A binder at this site on the SRPBCC family protein from Moraxellaceae had to cover a chemically mixed surface: β-strands on which phenylalanine, isoleucine and valine lay among glutamates, a lysine and an arginine. The problem was to bury the nonpolar side chains without stranding their charged neighbours away from water or a partner. All structures and binding outcomes described here were computed, not measured.

Target sequence: MATITIQQRFAQSPEQVFAVLGTHAGLGACFAPLQVTRVQDSADTHYPDGVGSVRKMGIGSVTPLYEQVTEYEPNKFIEYVLINNPLIKHHVGRLIFTPAGTGTLLNYTIELEGKVPGSAPIILAGLKVGIVQGLKKLAKTL

Starting nanobody (VHH): DVQLQASGGGSVQAGGSLRLSCVASQNIISKYGMGWYRQVPGSQRERVALILGGVTNYAGSVEGRFTISRDNAKNSIYLQMNNLKPEDSAVYYCRADPKRTYWGQGTQVTVSS

Predicted complex (target, then binder):
Amino acid sequence: MATITIQQRFAQSPEQVFAVLGTHAGLGACFAPLQVTRVQDSADTHYPDGVGSVRKMGIGSVTPLYEQVTEYEPNKFIEYVLINNPLIKHHVGRLIFTPAGTGTLLNYTIELEGKVPGSAPIILAGLKVGIVQGLKKLAKTL
Amino acid sequence: DVQLQASGGGSVQAGGSLRLSCVASQNIISKYGMGWYRQVPGSQRERVALILGGVTNYAGSVEGRFTISRDNAKNSIYLQMNNLKPEDSAVYYCRADPKRTYWGQGTQVTVSS
């Protein structure tokens, strides 16, 4: 069992930051070359990327991953889980958007427990590097 | 699988307080992010509060009124609910892994006006 926490400050409001990170397509654009496609809509037609939606994620010909949104509070909170991966015992990703003056403090946490002993810290270390770089770039260009 | 049992529900008048408890069958409270969720019949289950290492998070509808805490020695989390409103009436559940399909029986909270 391993956990990473990433904090990123944005000058923009929670609404502005959420407009990007609250969509599967926006998430994909933040973390190029990651390819992200929504493959299942939420039952809430107002928020097709909301609860129940599924994103397919991959890079080139590498076997894709699928993540399902389990909680979606616009401008405040997203929770998602990895699905259809028999090598993972537990995985939860959470994005917490908190107003900070006129800007936003993002807390991004990922929990991972894999079936291969010792693999989770290594996987999360790689994810942390990519996520930190993507969020820093977004904060500069948003 | 780890068993989680929520308790402490009951009936209270609006403005009152309740404290919910959740006990895990295994020593998981320090390892996983833990959460309280609630459901009204016919609605989707909604997040109420999370405790994630050193970070807590609350749904907007309960912020300032509810407090999540944990006791690693007792392998438990708690939800202190103050200034309760009729719209807080629901079955409350505790959870470590949100993708699991069985949530248990939960504990009923009923707030009368």
């Amino acid at each position: 069992m391993a956990t990473i926490t990433i904090q990123q400050r944005f000058a923009q409001s929670p609404e502005q930051v959420f407009a990007v990170l609250g969509t599967h397509a926006g998430l994909g654009a933040c973390f190029a070359p990651l390819q992200v496609t929504r493959v299942q809509d939420s039952a809430d037609t107002h928020y097709p990327d909301g609860v129940g939606s599924v994103r397919k994620m991959g890079i080139g010909s590498v076997t894709p991953l699928y993540e399902q949104v389990t909680e979606y509070e616009p401008n405040k909170f997203i929770e998602y889980v990895l699905i259809n991966n028999p090598l993972i015992k537990h995985h939860v990703g959470r994005l917490i958007f908190t107003p900070a003056g006129t800007g936003t403090l993002l807390n991004y946490t990922i929990e991972l427990e894999g079936k291969v002993p010792g693999s989770a810290p290594i996987i999360l270390a790689g994810l942390k590097v990519g996520i930190v770089q993507g969020l820093k770039k977004l904060a500069k260009t948003l | 699988d780890v068993q989680l049992q929520a308790s402490g529900g009951g009936s209270v008048q609006a403005g009152g307080s309740l404290r919910l408890s959740c006990v895990a069958s295994q020593n998981i409270i320090s390892k996983y992010g833990m959460g309280w969720y609630r459901q009204v019949p016919g609605s989707q289950r909604e997040r109420v509060a999370l405790i994630l290492g050193g970070v807590t998070n609350y749904a907007g509808s309960v912020e300032g009124r509810f407090t999540i805490s944990r006791d690693n020695a007792k392998n438990s989390i708690y939800l202190q609910m103050n200034n309760l409103k009729p719209e807080d009436s629901a079955v409350y559940y505790c959870r470590a892994d949100p993708k699991r399909t069985y949530w248990g029986q939960g504990t009923q909270v009923t707030v009368s006006s």

Numbering ran sequentially along each chain rather than by an antibody scheme, and every mutation was in the binder. At the start, the binder's CDR1 lay against target Met1, His90 and Glu111, its CDR2 against target Phe77, Arg94 and Ile96, and its CDR3 against target Glu79, Val81 and Val92. Framework Arg47 formed a salt bridge with target Glu73.

The first step, Tyr32Lys + Val55Ile, was predicted to be advantageous and became the working design. In CDR1, Lys32 kept the tyrosine's packing against target Met1 and His90 but gave up its hydrogen bond to target Glu113. In CDR2, Val55 had only grazed target Ile96 and Asn107, whereas the larger isoleucine settled against Asn107. Binder Glu63 also gained a salt bridge to target Lys76. Better packing may have outweighed the lost bond, though neither mutation was tested alone.

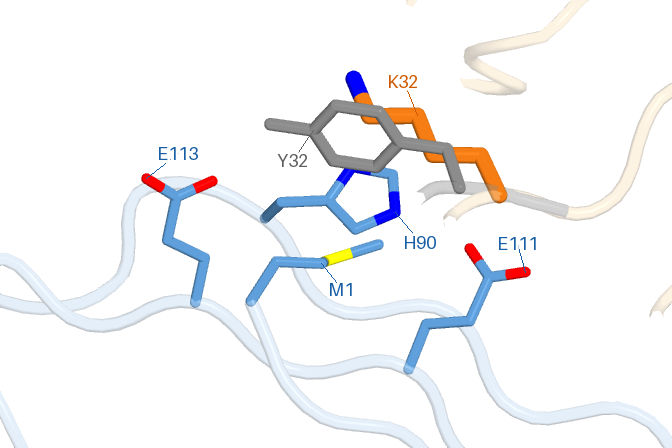
Tyr32Lys is shown with the old side chain in gray, the new one in orange, and target Met1, His90, Glu111 and Glu113 in blue. In every panel, a dashed line is a polar contact in that particular model; the discussion ignores those that don't recur across predictions.

Pro98Arg + Lys99Leu, in CDR3, underperformed the working design in silico. Pro98 had nestled among target Thr70, Glu79, Val81 and Val92, while arginine merely brushed target Met1. Leu99 lay against target Glu113, abandoning the lysine's contact with target Val81 and its hydrogen bond to the backbone of target Leu82. The loop had apparently left its seat, and new contacts with target Glu71 did not compensate.

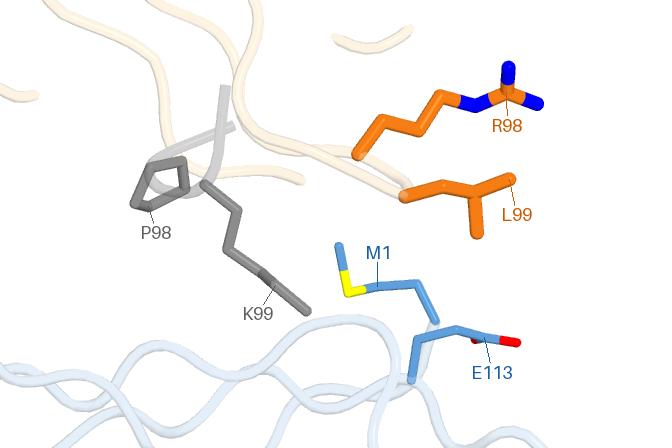
Pro98Arg + Lys99Leu is shown with target Met1 and Glu113, the old binder laid onto the new pose.

Lys32Val + Pro98Leu was predicted to be severely damaging. The variant could not be placed reliably on the target, so its contacts were unknown. Valine may have been too short to reach target Met1 and His90, or leucine may have fitted poorly where the compact proline ring had sat.

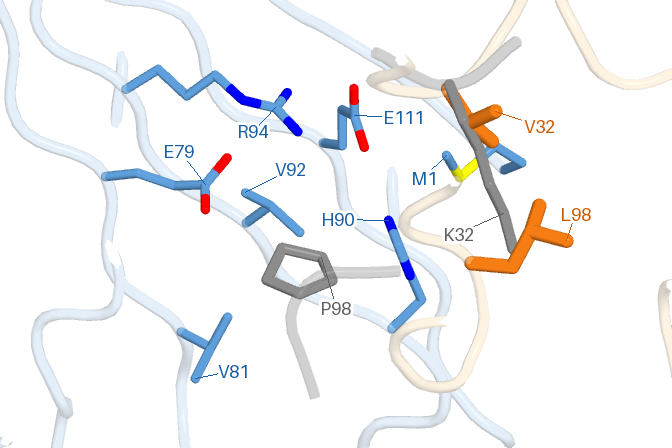
Lys32Val + Pro98Leu is laid onto the earlier design's pose, near target Met1, Glu79, Val81, His90 and Val92.

Lys32Arg + Arg95Ser was predicted to be tolerated, with no clear gain, and was not carried forward. Arg32 rested on target Met1 and His90 much as lysine had. In CDR3, Ser95 lost the arginine's salt bridges to target Glu71 and Glu79. Those bridges perhaps contributed little, as is common for ion pairs that compete with water, unless Arg32 offset their loss.

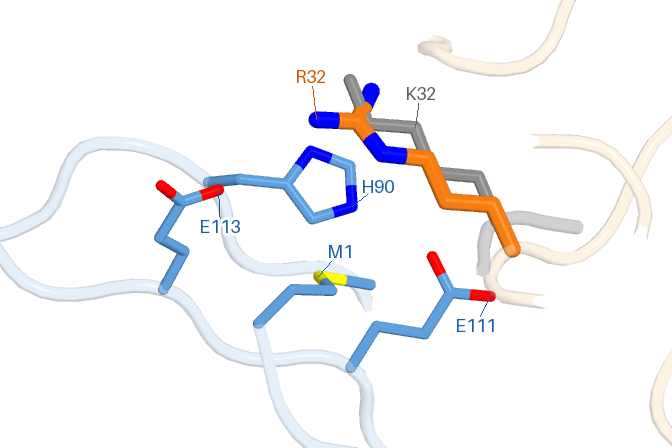
Lys32Arg is shown beside target Met1, His90, Glu111 and Glu113.

With Gly33Phe + Arg95Tyr, the binder underperformed in silico by a wide margin, and no dependable complex emerged. Gly33 in CDR1 had hydrogen-bonded through its backbone to target Glu111, a close approach that may have left no room for a ring. Losing the Arg95 salt bridges had been tolerated in the previous step, so added aromatic bulk at either position was the likelier cause.

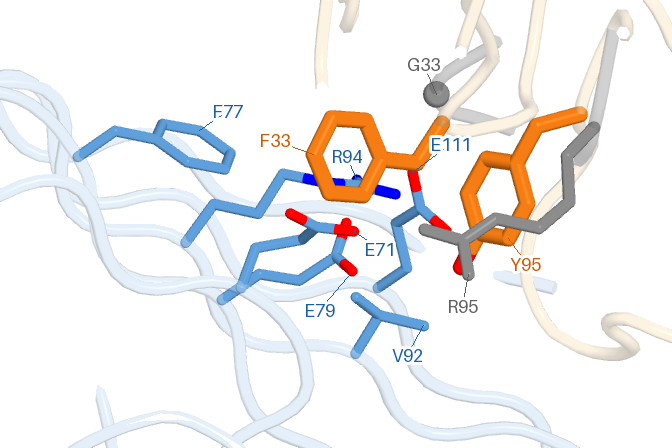
Gly33Phe + Arg95Tyr is laid onto the earlier design's pose, near target Glu71, Glu79, Arg94 and Glu111.

Gly33Asp + Leu50Met + Pro98Asp was predicted to be highly damaging and left the binding geometry unresolved. In the earlier arrangement, the new carboxylates would have sat near target Glu111 and Glu79, making repulsion plausible. The effect of replacing CDR2 Leu50, which had leaned on target Phe77 and Arg94, could not be separated out.

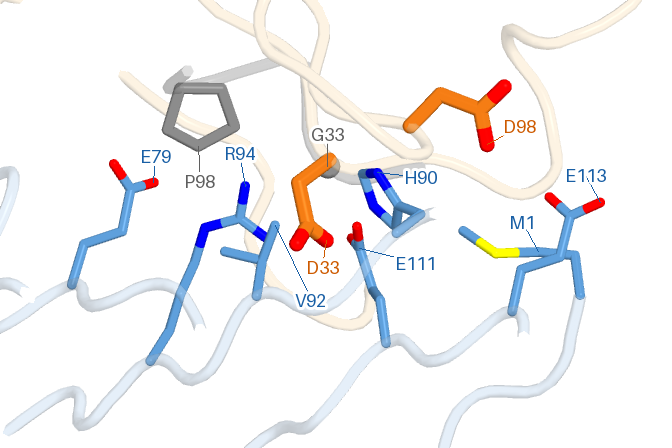
Gly33Asp + Pro98Asp is laid onto the earlier design's pose, near target Glu79, Val92, Arg94 and Glu111.

Asn57Tyr + Pro98Tyr greatly underperformed in silico, without a trustworthy placement. Asn57 in CDR2 had packed against target Phe77 and Ile96. Tyrosine can suit such neighbours, but two large rings replacing compact interface residues may have caused crowding.

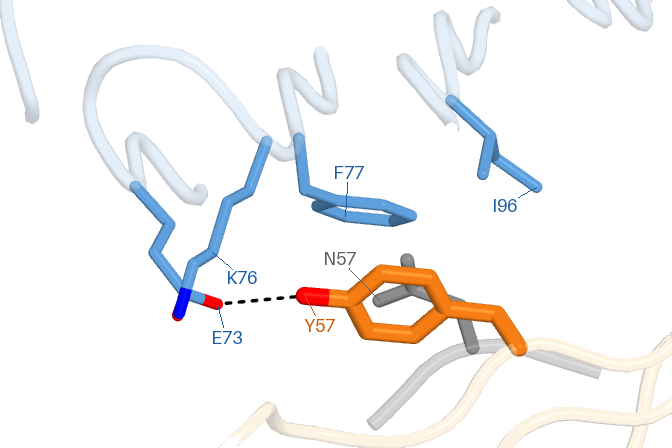
Asn57Tyr is shown with target Glu73, Lys76, Phe77 and Ile96.

The next step, Asn57Asp + Tyr58Ser, outperformed the working design in silico and replaced it. Asp57, nearly the same shape as asparagine, stayed against target Phe77 and Ile96. Its CDR2 neighbour Tyr58 had only skimmed target Glu73 and Lys76, whereas Ser58 made a backbone hydrogen bond to that lysine. The smaller residue may have let the main chain approach, and the added negative charge may also have suited the lysine.

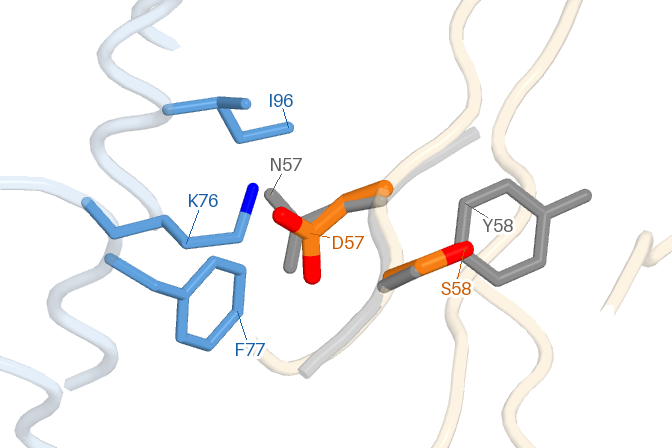
Asn57Asp + Tyr58Ser is shown with target Lys76, Phe77 and Ile96.

Ser58Pro + Ala96Glu was predicted to be very damaging, and no credible complex was obtained. Proline restricts the backbone and could have disrupted the hydrogen bond to target Lys76. Binder Ala96 had made no lasting target contact, but glutamate there might have disturbed CDR3 or brought charge too near the acidic strands.

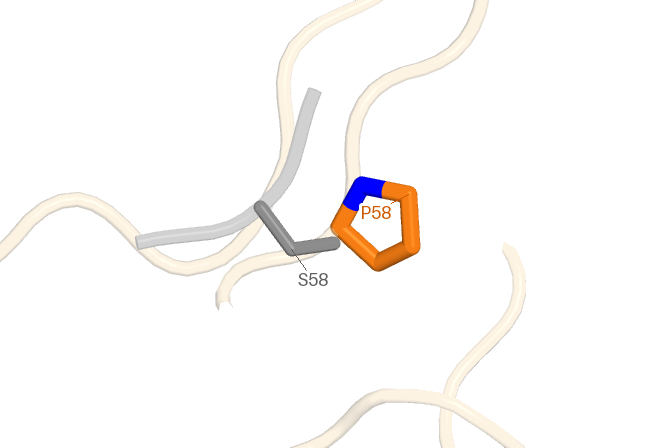
Ser58Pro is shown with no target residue close enough to draw.

Asp57Asn + Asp97Tyr underperformed heavily in silico, leaving the binder's position uncertain. Asn57 had been compatible with target Phe77 and Ile96 earlier, which cast more suspicion on Tyr97 in CDR3. Asp97 had made only glancing contact with target His90, so the contacts did not explain so large a loss.

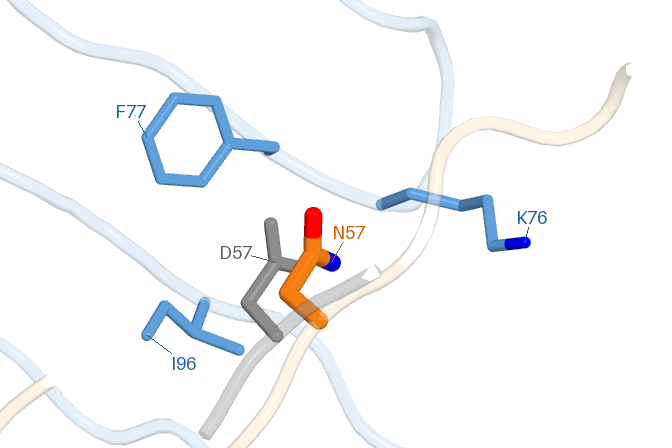
Asp57Asn is shown with target Lys76, Phe77 and Ile96.

Gly54Asp, a lone mutation in CDR2, was predicted to be advantageous and was carried forward. Neither glycine nor aspartate made persistent contact with the target. The gain belonged to this mutation, but no direct interaction accounted for it.

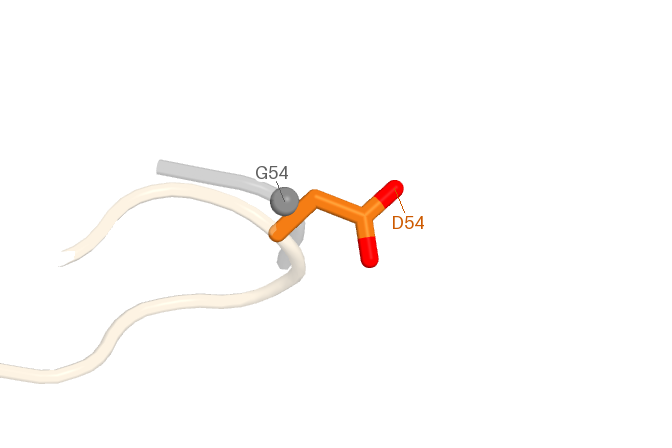
Gly54Asp is shown with no target residue near enough to include.

Leu50Phe + Arg95Lys outperformed in silico and became the working design. Phe50 retained the leucine's contacts with target Phe77 and Arg94 and extended to target Ile96, suggesting that a broad ring covered this patch better. Arg95 by then hardly reached target Glu71, and Lys95 had no stable partner. Binder Lys31 also gained a backbone hydrogen bond to target Thr3. The contacts pointed toward Phe50, although the step did not isolate it.

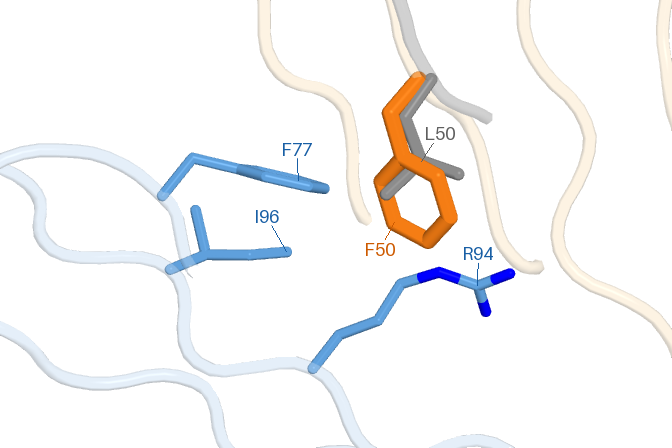
Leu50Phe is shown with target Phe77, Arg94 and Ile96.

Lys32Tyr + Phe50Leu, which restored two starting residues, was predicted to be strongly damaging. Tyr32 regained target His90 and the hydrogen bond to target Glu113, but Leu50 held only target Phe77. Binder Lys31 lost its bond to target Thr3, and binder Leu52 shifted from target Thr109 to Arg94. As in the first step, the design with the tyrosine's hydrogen bond fared worse.

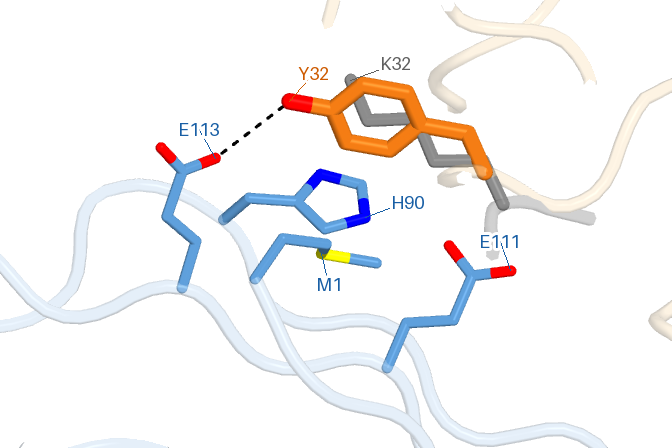
Lys32Tyr is shown beside target Met1, His90, Glu111 and Glu113.

Lys31Ile + Asp57Ser + Ser58Glu outperformed the working design in silico and took its place. In CDR1, Ile31 preserved the backbone bond to target Thr3. Ser57 stayed on target Phe77, giving up target Ile96 and a salt bridge to target Lys76, but removing a negative charge close to target Glu73. Glu58 lost the serine's backbone bond and only grazed target Lys76, while binder Ile55 picked up target Ile96. Relief of repulsion and the new packing may together have outweighed the losses.

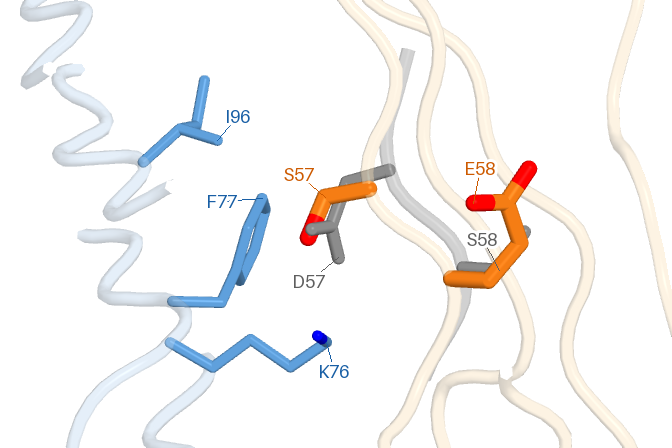
Asp57Ser + Ser58Glu is shown with target Lys76, Phe77 and Ile96.

Ile31Met + Pro98Leu was predicted to be damaging. Met31 lost the backbone bond to target Thr3, and Leu98 left the proline's site around target Val81 and Val92 for faint contact with target Met1 and His90. Binder Lys99, though unchanged, let go of target Val81 and Leu82, suggesting that proline had also positioned its neighbour.

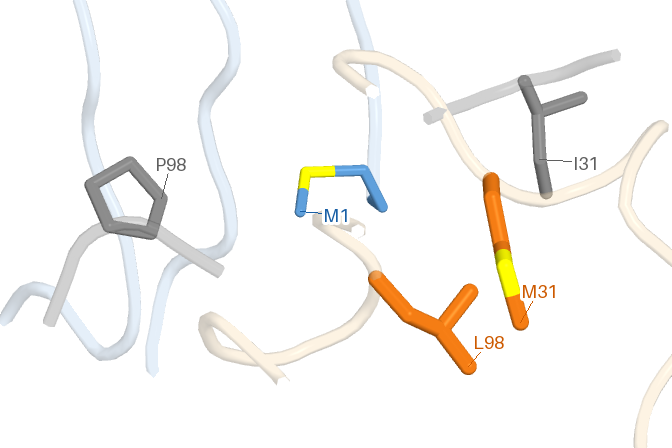
Ile31Met + Pro98Leu is shown with target Met1, the old binder laid onto the new pose.

Ser57Met + Asp97Thr underperformed sharply in silico and yielded no reliable arrangement. Methionine may have been too long for the serine's place beside target Phe77. Alternatively, Asp97 may have helped shape CDR3 despite scarcely meeting target His90.

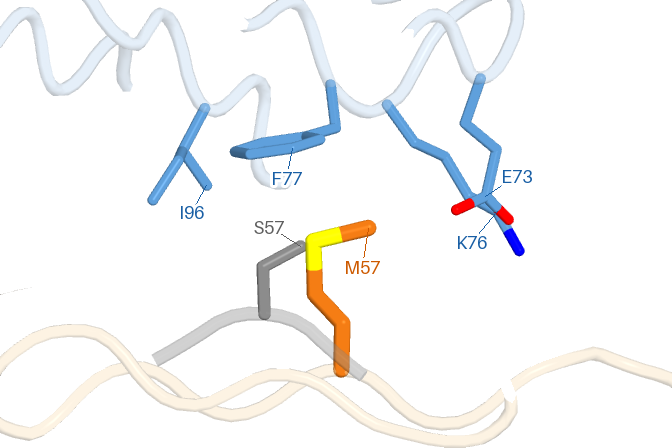
Ser57Met is shown with target Glu73, Lys76, Phe77 and Ile96.

The best design overall came from the Lys31Ile + Asp57Ser + Ser58Glu step. It carried Lys31Ile + Tyr32Lys + Leu50Phe + Gly54Asp + Val55Ile + Asn57Ser + Tyr58Glu + Arg95Lys and far outperformed the starting nanobody in silico, with a confidently predicted interface.

Final sequence: DVQLQASGGGSVQAGGSLRLSCVASQNIISIKGMGWYRQVPGSQRERVAFILGDITSEAGSVEGRFTISRDNAKNSIYLQMNNLKPEDSAVYYCKADPKRTYWGQGTQVTVSS

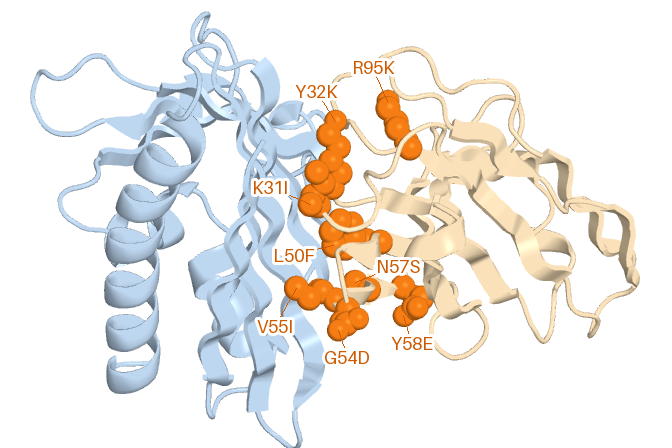
The whole final complex is shown with the target in pale blue, the binder in pale orange, and side chains that differ from the start as orange spheres.

The predictions favored nonpolar cover from CDR2: an aromatic Phe50 over target Phe77, Arg94 and Ile96, with Ile55 on target Ile96 and Asn107 and Leu52 on target Thr109. They also favored a small polar residue at binder position 57, aspartate at 54, and lysine or arginine at 32, next to target Met1. In CDR3, the preferred designs kept Pro98 among target Thr70, Glu79, Val81 and Val92, with Lys99 reaching the backbone of target Leu82. The binder's backbone at 31, 33 and 60 hydrogen-bonded to target Thr3, Glu111 and Glu73 respectively, and framework Arg47 and Glu63 paired with target Glu73 and Lys76. Salt bridges from binder position 95 appeared dispensable.

The predictions disfavored every variant that replaced binder Pro98, Gly33 or Asp97, or that put a bulky residue at 57 or proline at 58. Each of these came with other mutations, so individual blame remained an inference, best supported for the loss of Pro98.